# Mutations in a minibinder against the Nudix hydrolase domain of human NUDT6

The target was the Nudix hydrolase domain of human nucleoside diphosphate-linked moiety X motif 6.

Target sequence: SHQVGVAGAVFDESTRKILVVQDRNKLKNMWKFPGGLSEPEEDIGDTAVREVFEETGIKSEFRSVLSIRQQHTNPGAFGKSDMYIICRLKPYSFTINFCQEECLRCEWMDLNDLAKTENTTPITSRVARLLLY

Starting minibinder sequence: QEISVSVKNARKARENNLEVVFSAIKSPEFQKLAEKYGLNYEILVIPRPTIEGEGSDDVDKQTLYYPLFVRFVDPSGITKDVPITVVVRKKN

Structure prediction before any mutation:
């Protein structure tokens, strides 16, 4: 009865660029971190690394949790809840080969640009600002 | 607000915050805050802890302090921002 979504904020400290995608199935030009749903018995860090690789071709290592959002949709309607976790990942490959079925675009974006852009979600912007801190 | 947690492996807890963050969320102290301010929440975690006793050769004697910035959201959409320091010690 719980869904766990996991995204990877792949931050290259040497260039201060962060890996972002735009979803193909959305009409907005919104940047976000690559990610997906955890699989049964999969550790959160492994989900982040796997989904980033599947979507972008970037190989990475888990470093830490940056954010967690817990939402309950309706306590009286079946007790369903959603958890969304954003993990900090360190890349060890840098050539993008993104999944064109899932993503419209994939870029290494300057962290300052992500923090300033209006073309993102509030949680993505807050995480970008956290990393600049 | 402080929340104390015990971890199985102090060296691993120093390397990444995964056990620390989820132990804090499961703690009675966190649950009381959620009951008071709202069961929905967003947490931002500073990934580098502050380490007390870093000069000690015994990592197990070090105390780690992890800041969390928690925003609780009640059913009407009212938010409460609670800064929390998670104090981490090795479980004996």
């Amino acid at each position: 009865s719980h869904q766990v979504g996991v995204a990877g904020a792949v931050f290259d400290e040497s260039t201060r660029k962060i890996l972002v995608v735009q979803d193909r199935n959305k009409l907005k030009n919104m940047w976000k971190f690559p990610g997906g749903l955890s699989e049964p018995e999969e550790d959160i860090g492994d989900t982040a690394v796997r989904e980033v690789f599947e979507e972008t071709g970037i190989k990475s290592e888990f470093r830490s949790v940056l954010s967690i959002r817990q939402q309950h949709t309706n306590p009286g309607a079946f007790g369903k809840s959603d958890m969304y976790i954003i993990c900090r990942l360190k890349p060890y490959s840098f050539t993008i080969n993104f999944c064109q079925e899932e993503c419209l675009r994939c870029e290494w974006m300057d962290l300052n640009d992500l923090a300033k852009t209006e073309n993102t979600t509030p949680i993505t912007s807050r995480v970008a600002r956290l990393l600049l801190y | 607000q402080e929340i104390s947690v015990s971890v199985k492996n102090a060296r691993k807890a120093r390397e990444n915050n995964l056990e620390v963050v989820f132990s804090a969320i499961k703690s009675p102290e966190f649950q009381k805050l959620a009951e008071k301010y709202g069961l929905n929440y967003e947490i931002l975690v500073i990934p580098r802890p502050t380490i007390e006793g870093e000069g000690s050769d015994d990592v197990d004697k070090q105390t780690l302090y992890y800041p969390l910035f928690v925003r609780f959201v009640d059913p009407s959409g009212i938010t409460k921002d609670v800064p929390i320091t998670v104090v981490v010690r090795k479980k004996n």

All structures and binding outcomes described here were computed rather than measured.

## Asn17→Leu/Leu18→Trp/Tyr41→Asn

This mutant was predicted to bind far more weakly than the starting design, which remained the parent sequence. In binder helix 2, Asn17 had hydrogen-bonded to the backbone of target Val65, which a leucine side chain cannot do. Trp18 spread over target Ile44, Val65, Ile68, Met83 and Ile85, but binder Phe22 lost contact with Ile68 and Ile85, suggesting competition for that surface. In strand 2, Asn41 retained the backbone pairing with target Gln70.

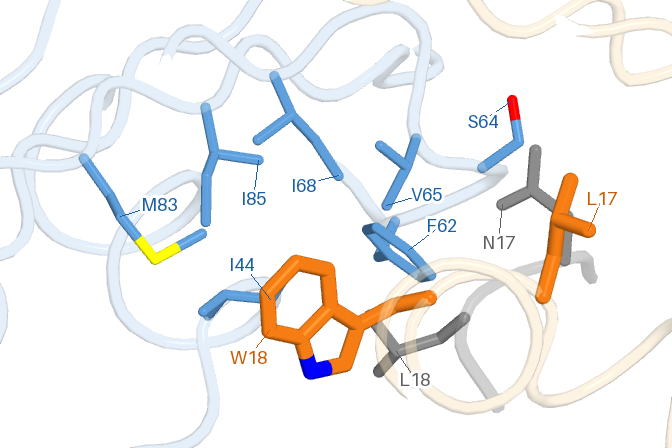
Leu18→Trp and Asn17→Leu near target Val65, Ile68 and Met83, with old side chains gray, new ones orange and target residues blue. Throughout, dashed lines are the polar contacts of just the one model drawn; the description keeps to bonds found in a majority of the models.

## Ile43→Leu/Ile46→Gly/Ser56→Asp

Predicted affinity was essentially unchanged, and the parent sequence was kept. Leu43 preserved the backbone pairing with target Ile68 and added packing against it. Loop residue 46 still only grazed target Leu130, and residue 56 had no stable contact. Losses elsewhere, including binder Phe22 against target Met83, may have offset the gains.

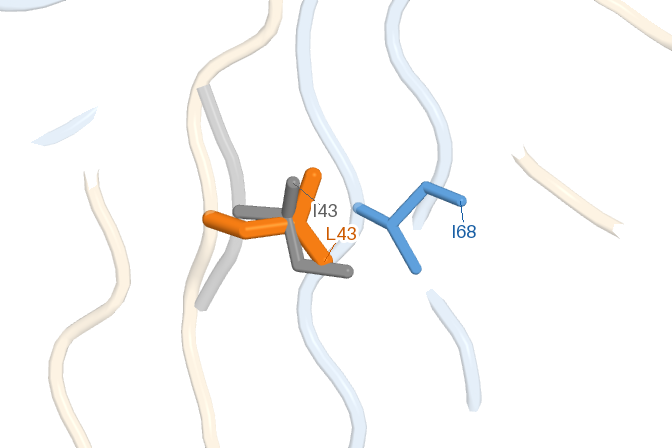
Ile43→Leu beside target Ile68.

## Asn17→Phe/Phe22→Trp/Val45→Leu

The calculation strongly disfavored this mutant, and it was discarded. Phe17 lost the hydrogen bond to target Val65. Phe22 had rested on target Ile68, Met83 and Ile85, whereas the larger Trp22 reached only Met83. Leu45 retained its backbone bond to target Leu66, so the helix mutations seemed the likelier cause.

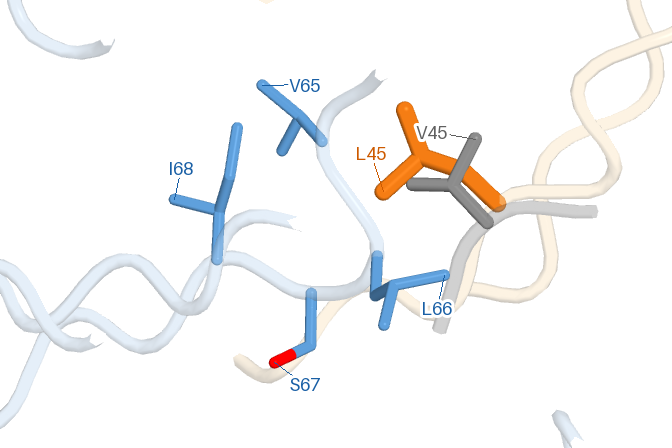
Val45→Leu near target Val65, Leu66 and Ser67.

## Asn17→Ile/Phe22→Trp/Pro47→Ala

These mutations were predicted to diminish binding and were not retained. Ile17 lay against target Val65 without the hydrogen bond, and Trp22 again engaged only target Met83. Ala47 gave up marginal loop contacts with target Leu66 and Arg88. New hydrophobic packing by binder Leu18 apparently did not compensate.

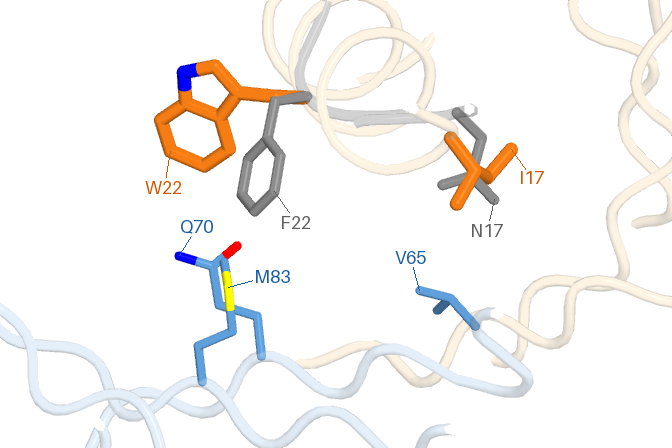
Phe22→Trp and Asn17→Ile near target Val65 and Met83, with the old binder overlaid on the new pose.

## Leu39→Gln/Glu42→Leu/Ile43→Leu

The predicted effect was neutral, leaving the parent sequence in place. In strand 2, Leu42 forfeited the glutamate's salt bridge to target Arg126 but added contact with target Ile123, while Leu43 packed against target Ile68. Residue 39 stayed peripheral. Nonpolar contact may have balanced the lost charge pair.

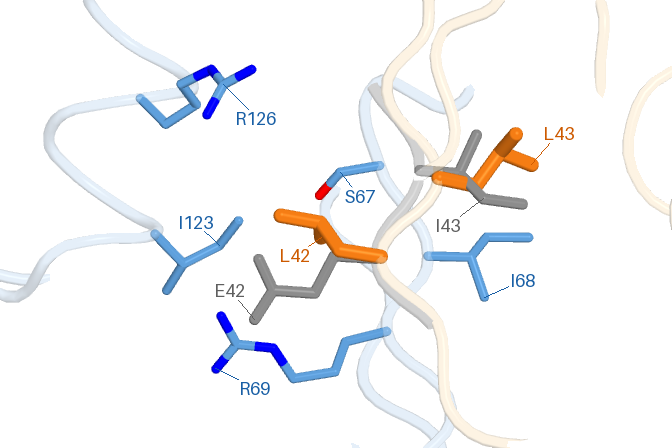
Glu42→Leu and Ile43→Leu near target Ile68, Arg69, Ile123 and Arg126.

## Asn17→Phe/Tyr41→Arg/Ile43→Phe

Predicted affinity was much lower, and the mutant was dropped. It could not be placed reliably on the target, so its contacts were unknown. The mutations removed the Asn17 amide that bonded to target Val65 and altered two strand residues paired with target Gln70 and Ile68, possibly disturbing helix and strand together.

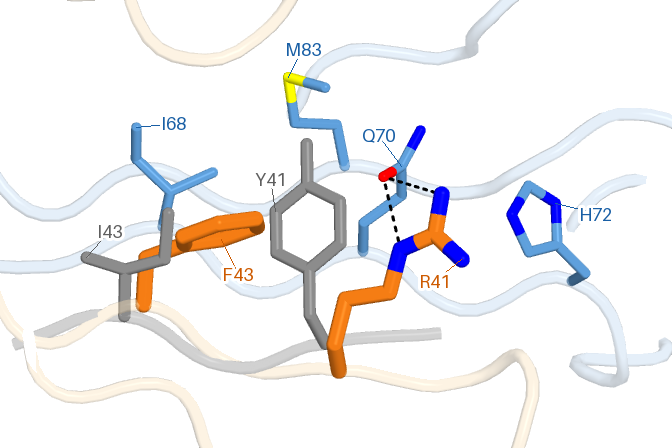
Tyr41→Arg and Ile43→Phe with target Ile68, Gln70, His72 and Met83.

## Leu39→Gly/Asn40→Asp/Val45→Ile

This mutant was predicted to bind about as tightly as the parent sequence and was not adopted. Gly39 formed a backbone hydrogen bond to target His72. Asp40 kept the bond to the His72 backbone but exchanged the one to its side chain for target Thr73. The larger Ile45 extended its packing from target Leu66 to Val65 and Ser67, without evident net benefit.

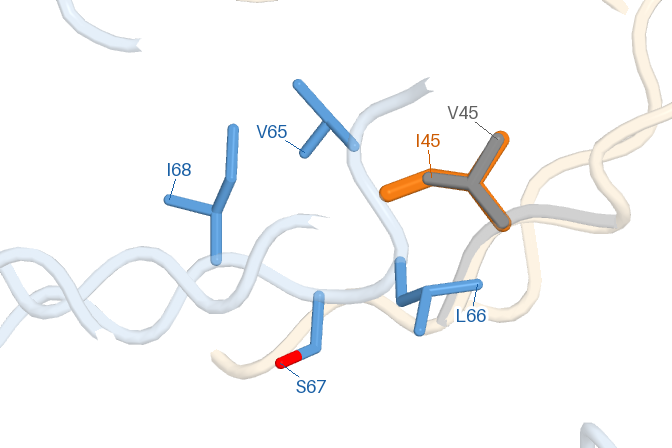
Val45→Ile near target Val65, Leu66 and Ser67.

## Tyr41→Asn/Ile43→Leu/Leu44→Val

The predicted effect was strongly negative, and the parent sequence stood. No reliable binding arrangement emerged. These strand 2 positions had contacted target Gln70, Ile68 and Arg126, respectively. Because Leu43 had been tolerated twice, the smaller side chains at 41 and 44 were more plausible causes, although neither was tested alone.

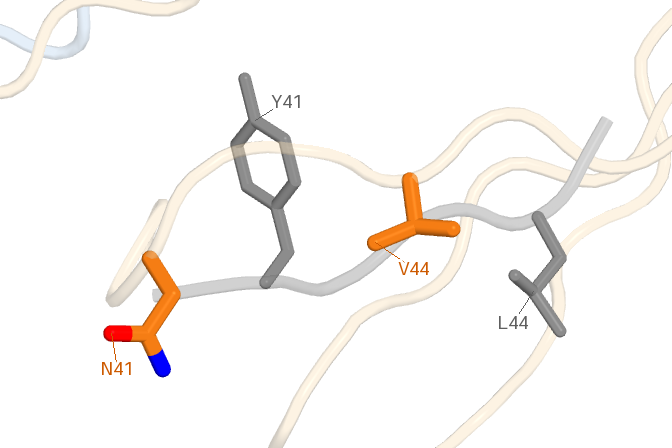
Leu44→Val and Tyr41→Asn, with the old binder overlaid on the new pose.

## Leu39→Gly/Asn40→Asp/Pro83→Thr

The calculation was indifferent to this mutant, which was set aside. Asp40, similar in shape to asparagine, reproduced the packing against target Gln71 and the hydrogen bonding to target His72. Gly39 remained marginal this time, and binder residue 83, in strand 5, made no lasting contact in either form.

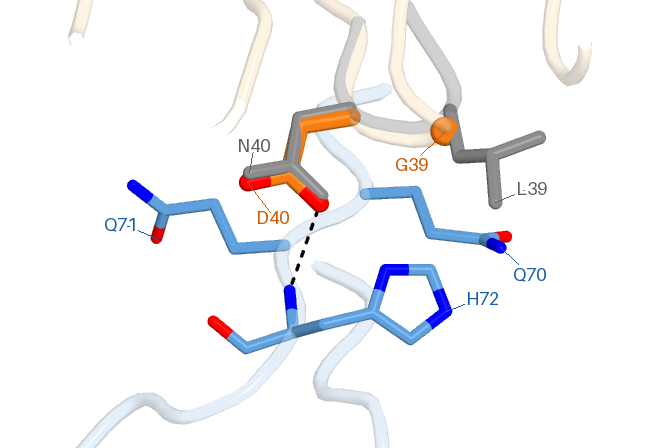
Asn40→Asp and Leu39→Gly near target Gln70, Gln71 and His72.

## Leu18→Val/Val21→Leu/Ser56→Asp

This mutant was predicted to bind more tightly and became the parent sequence. In helix 2, Leu18 had only brushed target Val65, whereas Val18 settled against target Ile44 and Phe62. The longer Leu21 kept contact with target Ile68 and also reached Val65. Asp56 stayed off the interface, so a closer fit of the helix to this hydrophobic surface was the likely explanation.

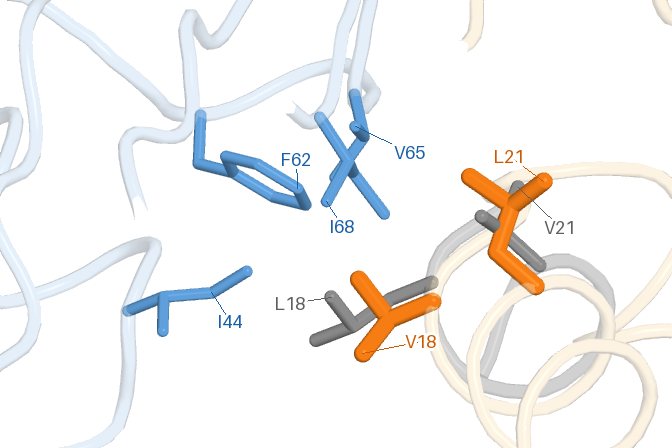
Leu18→Val and Val21→Leu near target Ile44, Phe62, Val65 and Ile68.

## Arg14→Leu/Asn40→Asp/Asp57→Glu

Predicted affinity was similar to that of the new parent sequence, which was retained. Asp40 added a hydrogen bond to the side chain of target His72, while binder Val18 lost its packing against target Ile44. Binder positions 14, in helix 1, and 57, in a loop, had no persistent contacts before or after.

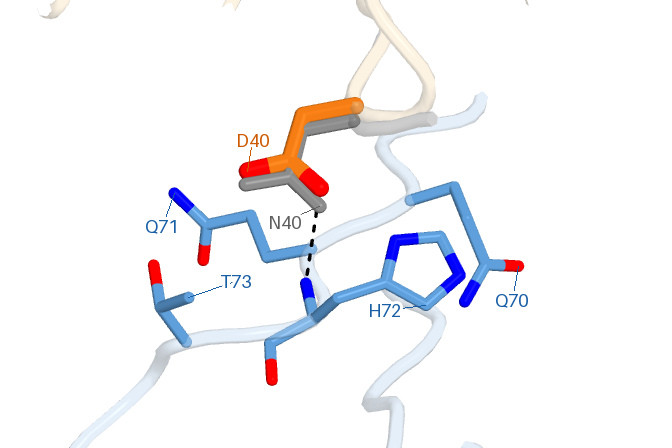
Asn40→Asp near target Gln71, His72 and Thr73.

## Val18→Leu/Pro28→Glu/Ile46→Gly

These mutations had little predicted effect and were not carried forward. Leu18 touched target Ile44 and Val65 instead of Ile44 and Phe62. Residue 28 lay outside the interface, and residue 46 stayed at its edge. Tolerance of the restored leucine suggested that the earlier gain owed more to Leu21 than to Val18.

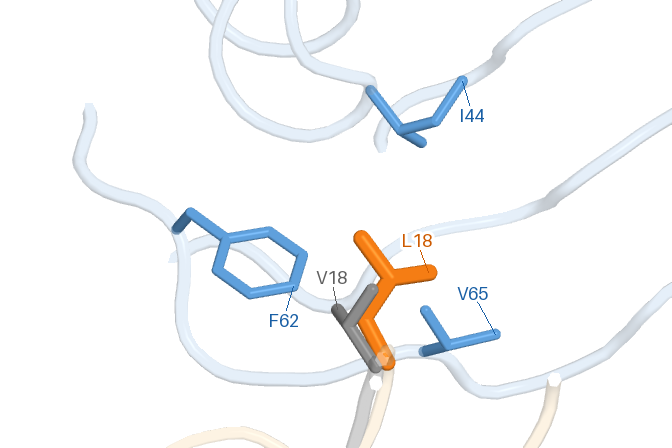
Val18→Leu near target Ile44, Phe62 and Val65.

## Val18→Ala/Leu21→Val/Glu54→Asp

This combination was predicted to diminish binding and was rejected. Ala18 only skimmed target Phe62 and Val65, Val21 scarcely reached target Ile68, and loop residue 54 had no stable contact. Binder Phe22 also lost target Met83 while gaining target Ile44. Shortening both helix side chains probably left the hydrophobic surface poorly covered.

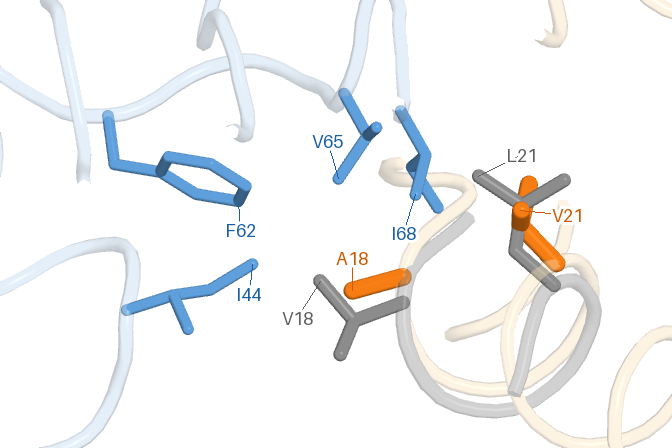
Val18→Ala and Leu21→Val near target Phe62, Val65 and Ile68.

## Ala10→Val/Asn40→Asp/Ile46→Lys

These mutations were predicted to boost binding, and all three entered the parent sequence. Asp40 gained a hydrogen bond to the side chain of target His72, a suitable partner for a carboxylate. Lys46 lightly touched target Leu130 and Tyr133, and Val10 in helix 1 made no stable contact. Since Asp40 had appeared in three neutral mutants, the contacts did not clearly explain the gain.

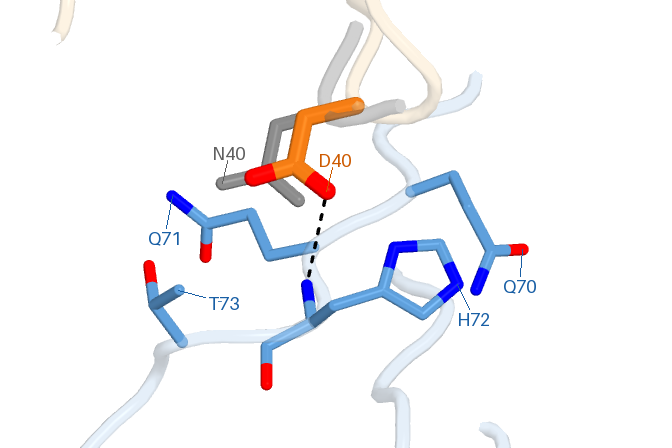
Asn40→Asp beside target Gln70, Gln71, His72 and Thr73.

## Leu39→Gln/Asp40→Tyr/Lys46→Met

Predicted affinity was lower, so the parent sequence was kept. Tyr40 lay against target Gln71 and His72 but lost the aspartate's hydrogen bonds. Met46 gained packing against target Leu130, and Gln39 remained peripheral. The lost bonds were the likeliest cause, consistent with a preference for a short polar residue at binder position 40.

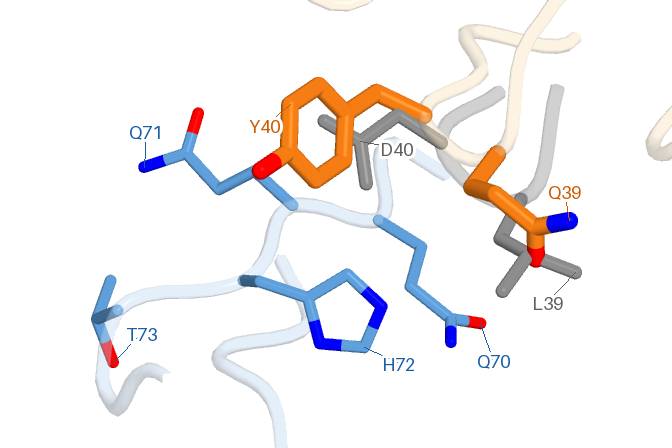
Asp40→Tyr and Leu39→Gln near target Gln71 and His72.

## Asn16→Met/Phe22→Tyr/Ile25→His

This mutant was heavily disfavored by the calculation and was abandoned. Its position on the target was too uncertain to assign contacts. Previously, Asn16 had rested on target Phe62, Phe22 on target Ile68 and Met83, and Ile25 had grazed Ile68. A hydroxyl and an imidazole may have been costly to bury against this nonpolar patch.

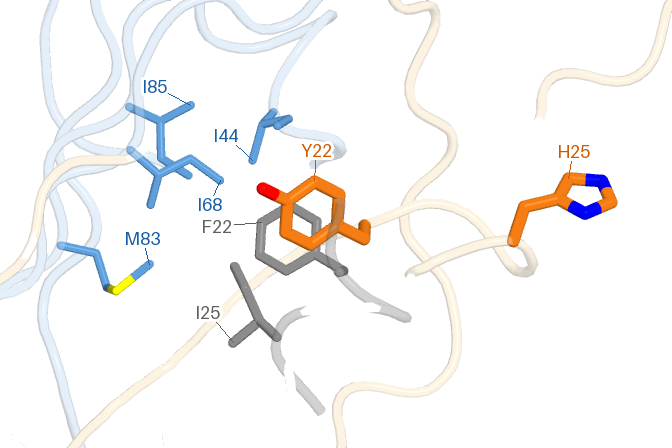
Phe22→Tyr and Ile25→His with target Ile44, Ile68, Met83 and Ile85.

## Val18→Thr/Leu39→Lys/Pro83→Glu

Predicted binding hardly changed, and the mutations were not kept. Thr18, a polar counterpart of valine, loosened the contact with target Phe62, again suggesting latitude at this position. Lys39 remained at the fringe near target Gln70 and His72, and binder residue 83 still had no stable contact.

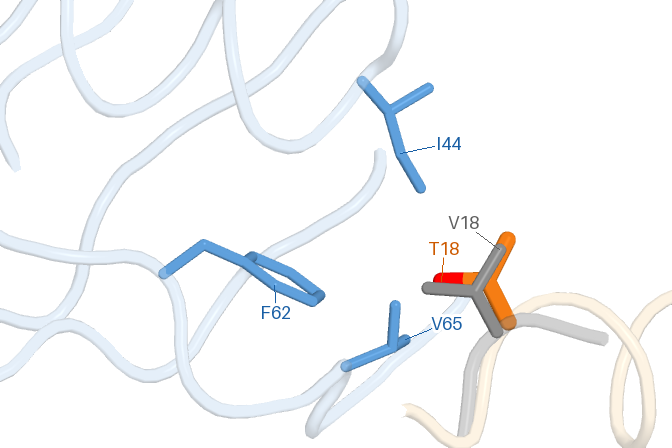
Val18→Thr near target Ile44, Phe62 and Val65.

## Glu19→Asp/Tyr66→Phe/Pro67→Glu

The predicted effect was slightly positive, and this mutant became the parent sequence. Neither binder residue 19, in helix 2, nor binder residues 66 and 67, in strand 4, contacted the target consistently before or after. Binder Phe22 gained packing against target Ile85, so the small benefit may have been indirect.

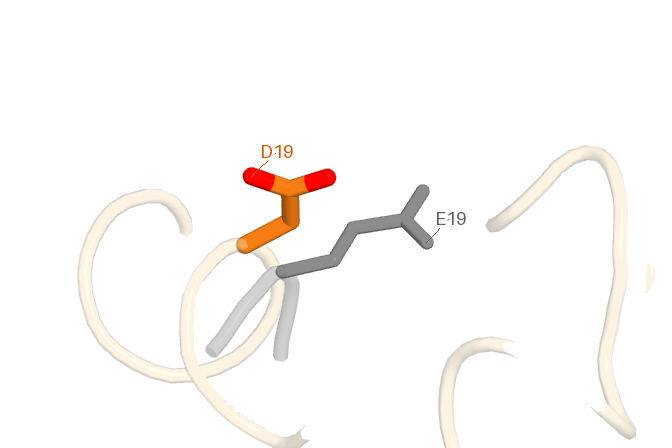
Glu19→Asp in the binder.

## Final design and predicted preferences of the target

The best design combined Ala10→Val/Leu18→Val/Glu19→Asp/Val21→Leu/Asn40→Asp/Ile46→Lys/Ser56→Asp/Tyr66→Phe/Pro67→Glu. Its interface was confidently modelled, and its predicted affinity was far higher than that of the starting design.

Final sequence: QEISVSVKNVRKARENNVDVLFSAIKSPEFQKLAEKYGLDYEILVKPRPTIEGEGDDDVDKQTLYFELFVRFVDPSGITKDVPITVVVRKKN

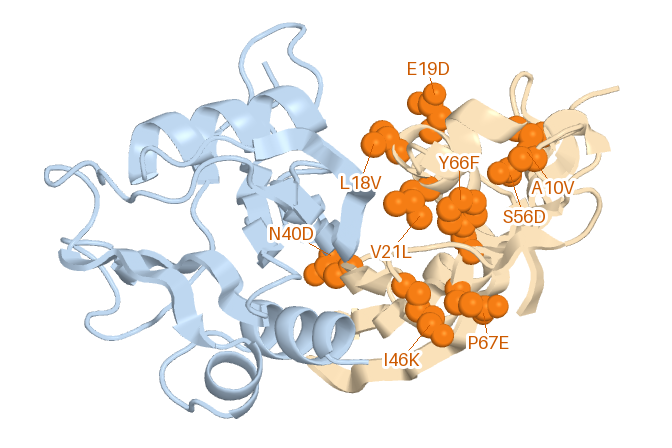
The final complex, with the target pale blue, the binder pale orange and side chains that differ from the start as orange spheres.

The predictions favored a binder that paired one strand with the target and covered the adjacent hydrophobic surface with a helix. Because mutations came in groups, the preferences at individual positions were inferred.

In the strand, the backbones of binder Tyr41, Ile43 and Val45 bonded to target Gln70, Ile68 and Leu66. Leucine was tolerated at 43 and isoleucine at 45, and position 42 accepted either glutamate, paired with target Arg126, or leucine. Position 40 was best served by aspartate or asparagine hydrogen-bonded to target His72.

In the helix, the predictions favored Asn17 for its bond to the target Val65 backbone, leucine at 21 to span target Val65 and Ile68, and phenylalanine at 22 against target Ile44, Ile68, Met83 and Ile85. Binder position 18 accepted valine, leucine or threonine. The changes to avoid, each found only in mutants with lower predicted affinity, included replacing binder Asn17 or Tyr41, enlarging Phe22 to tryptophan or tyrosine, shortening residues 18 and 21 together, and placing tyrosine at 40.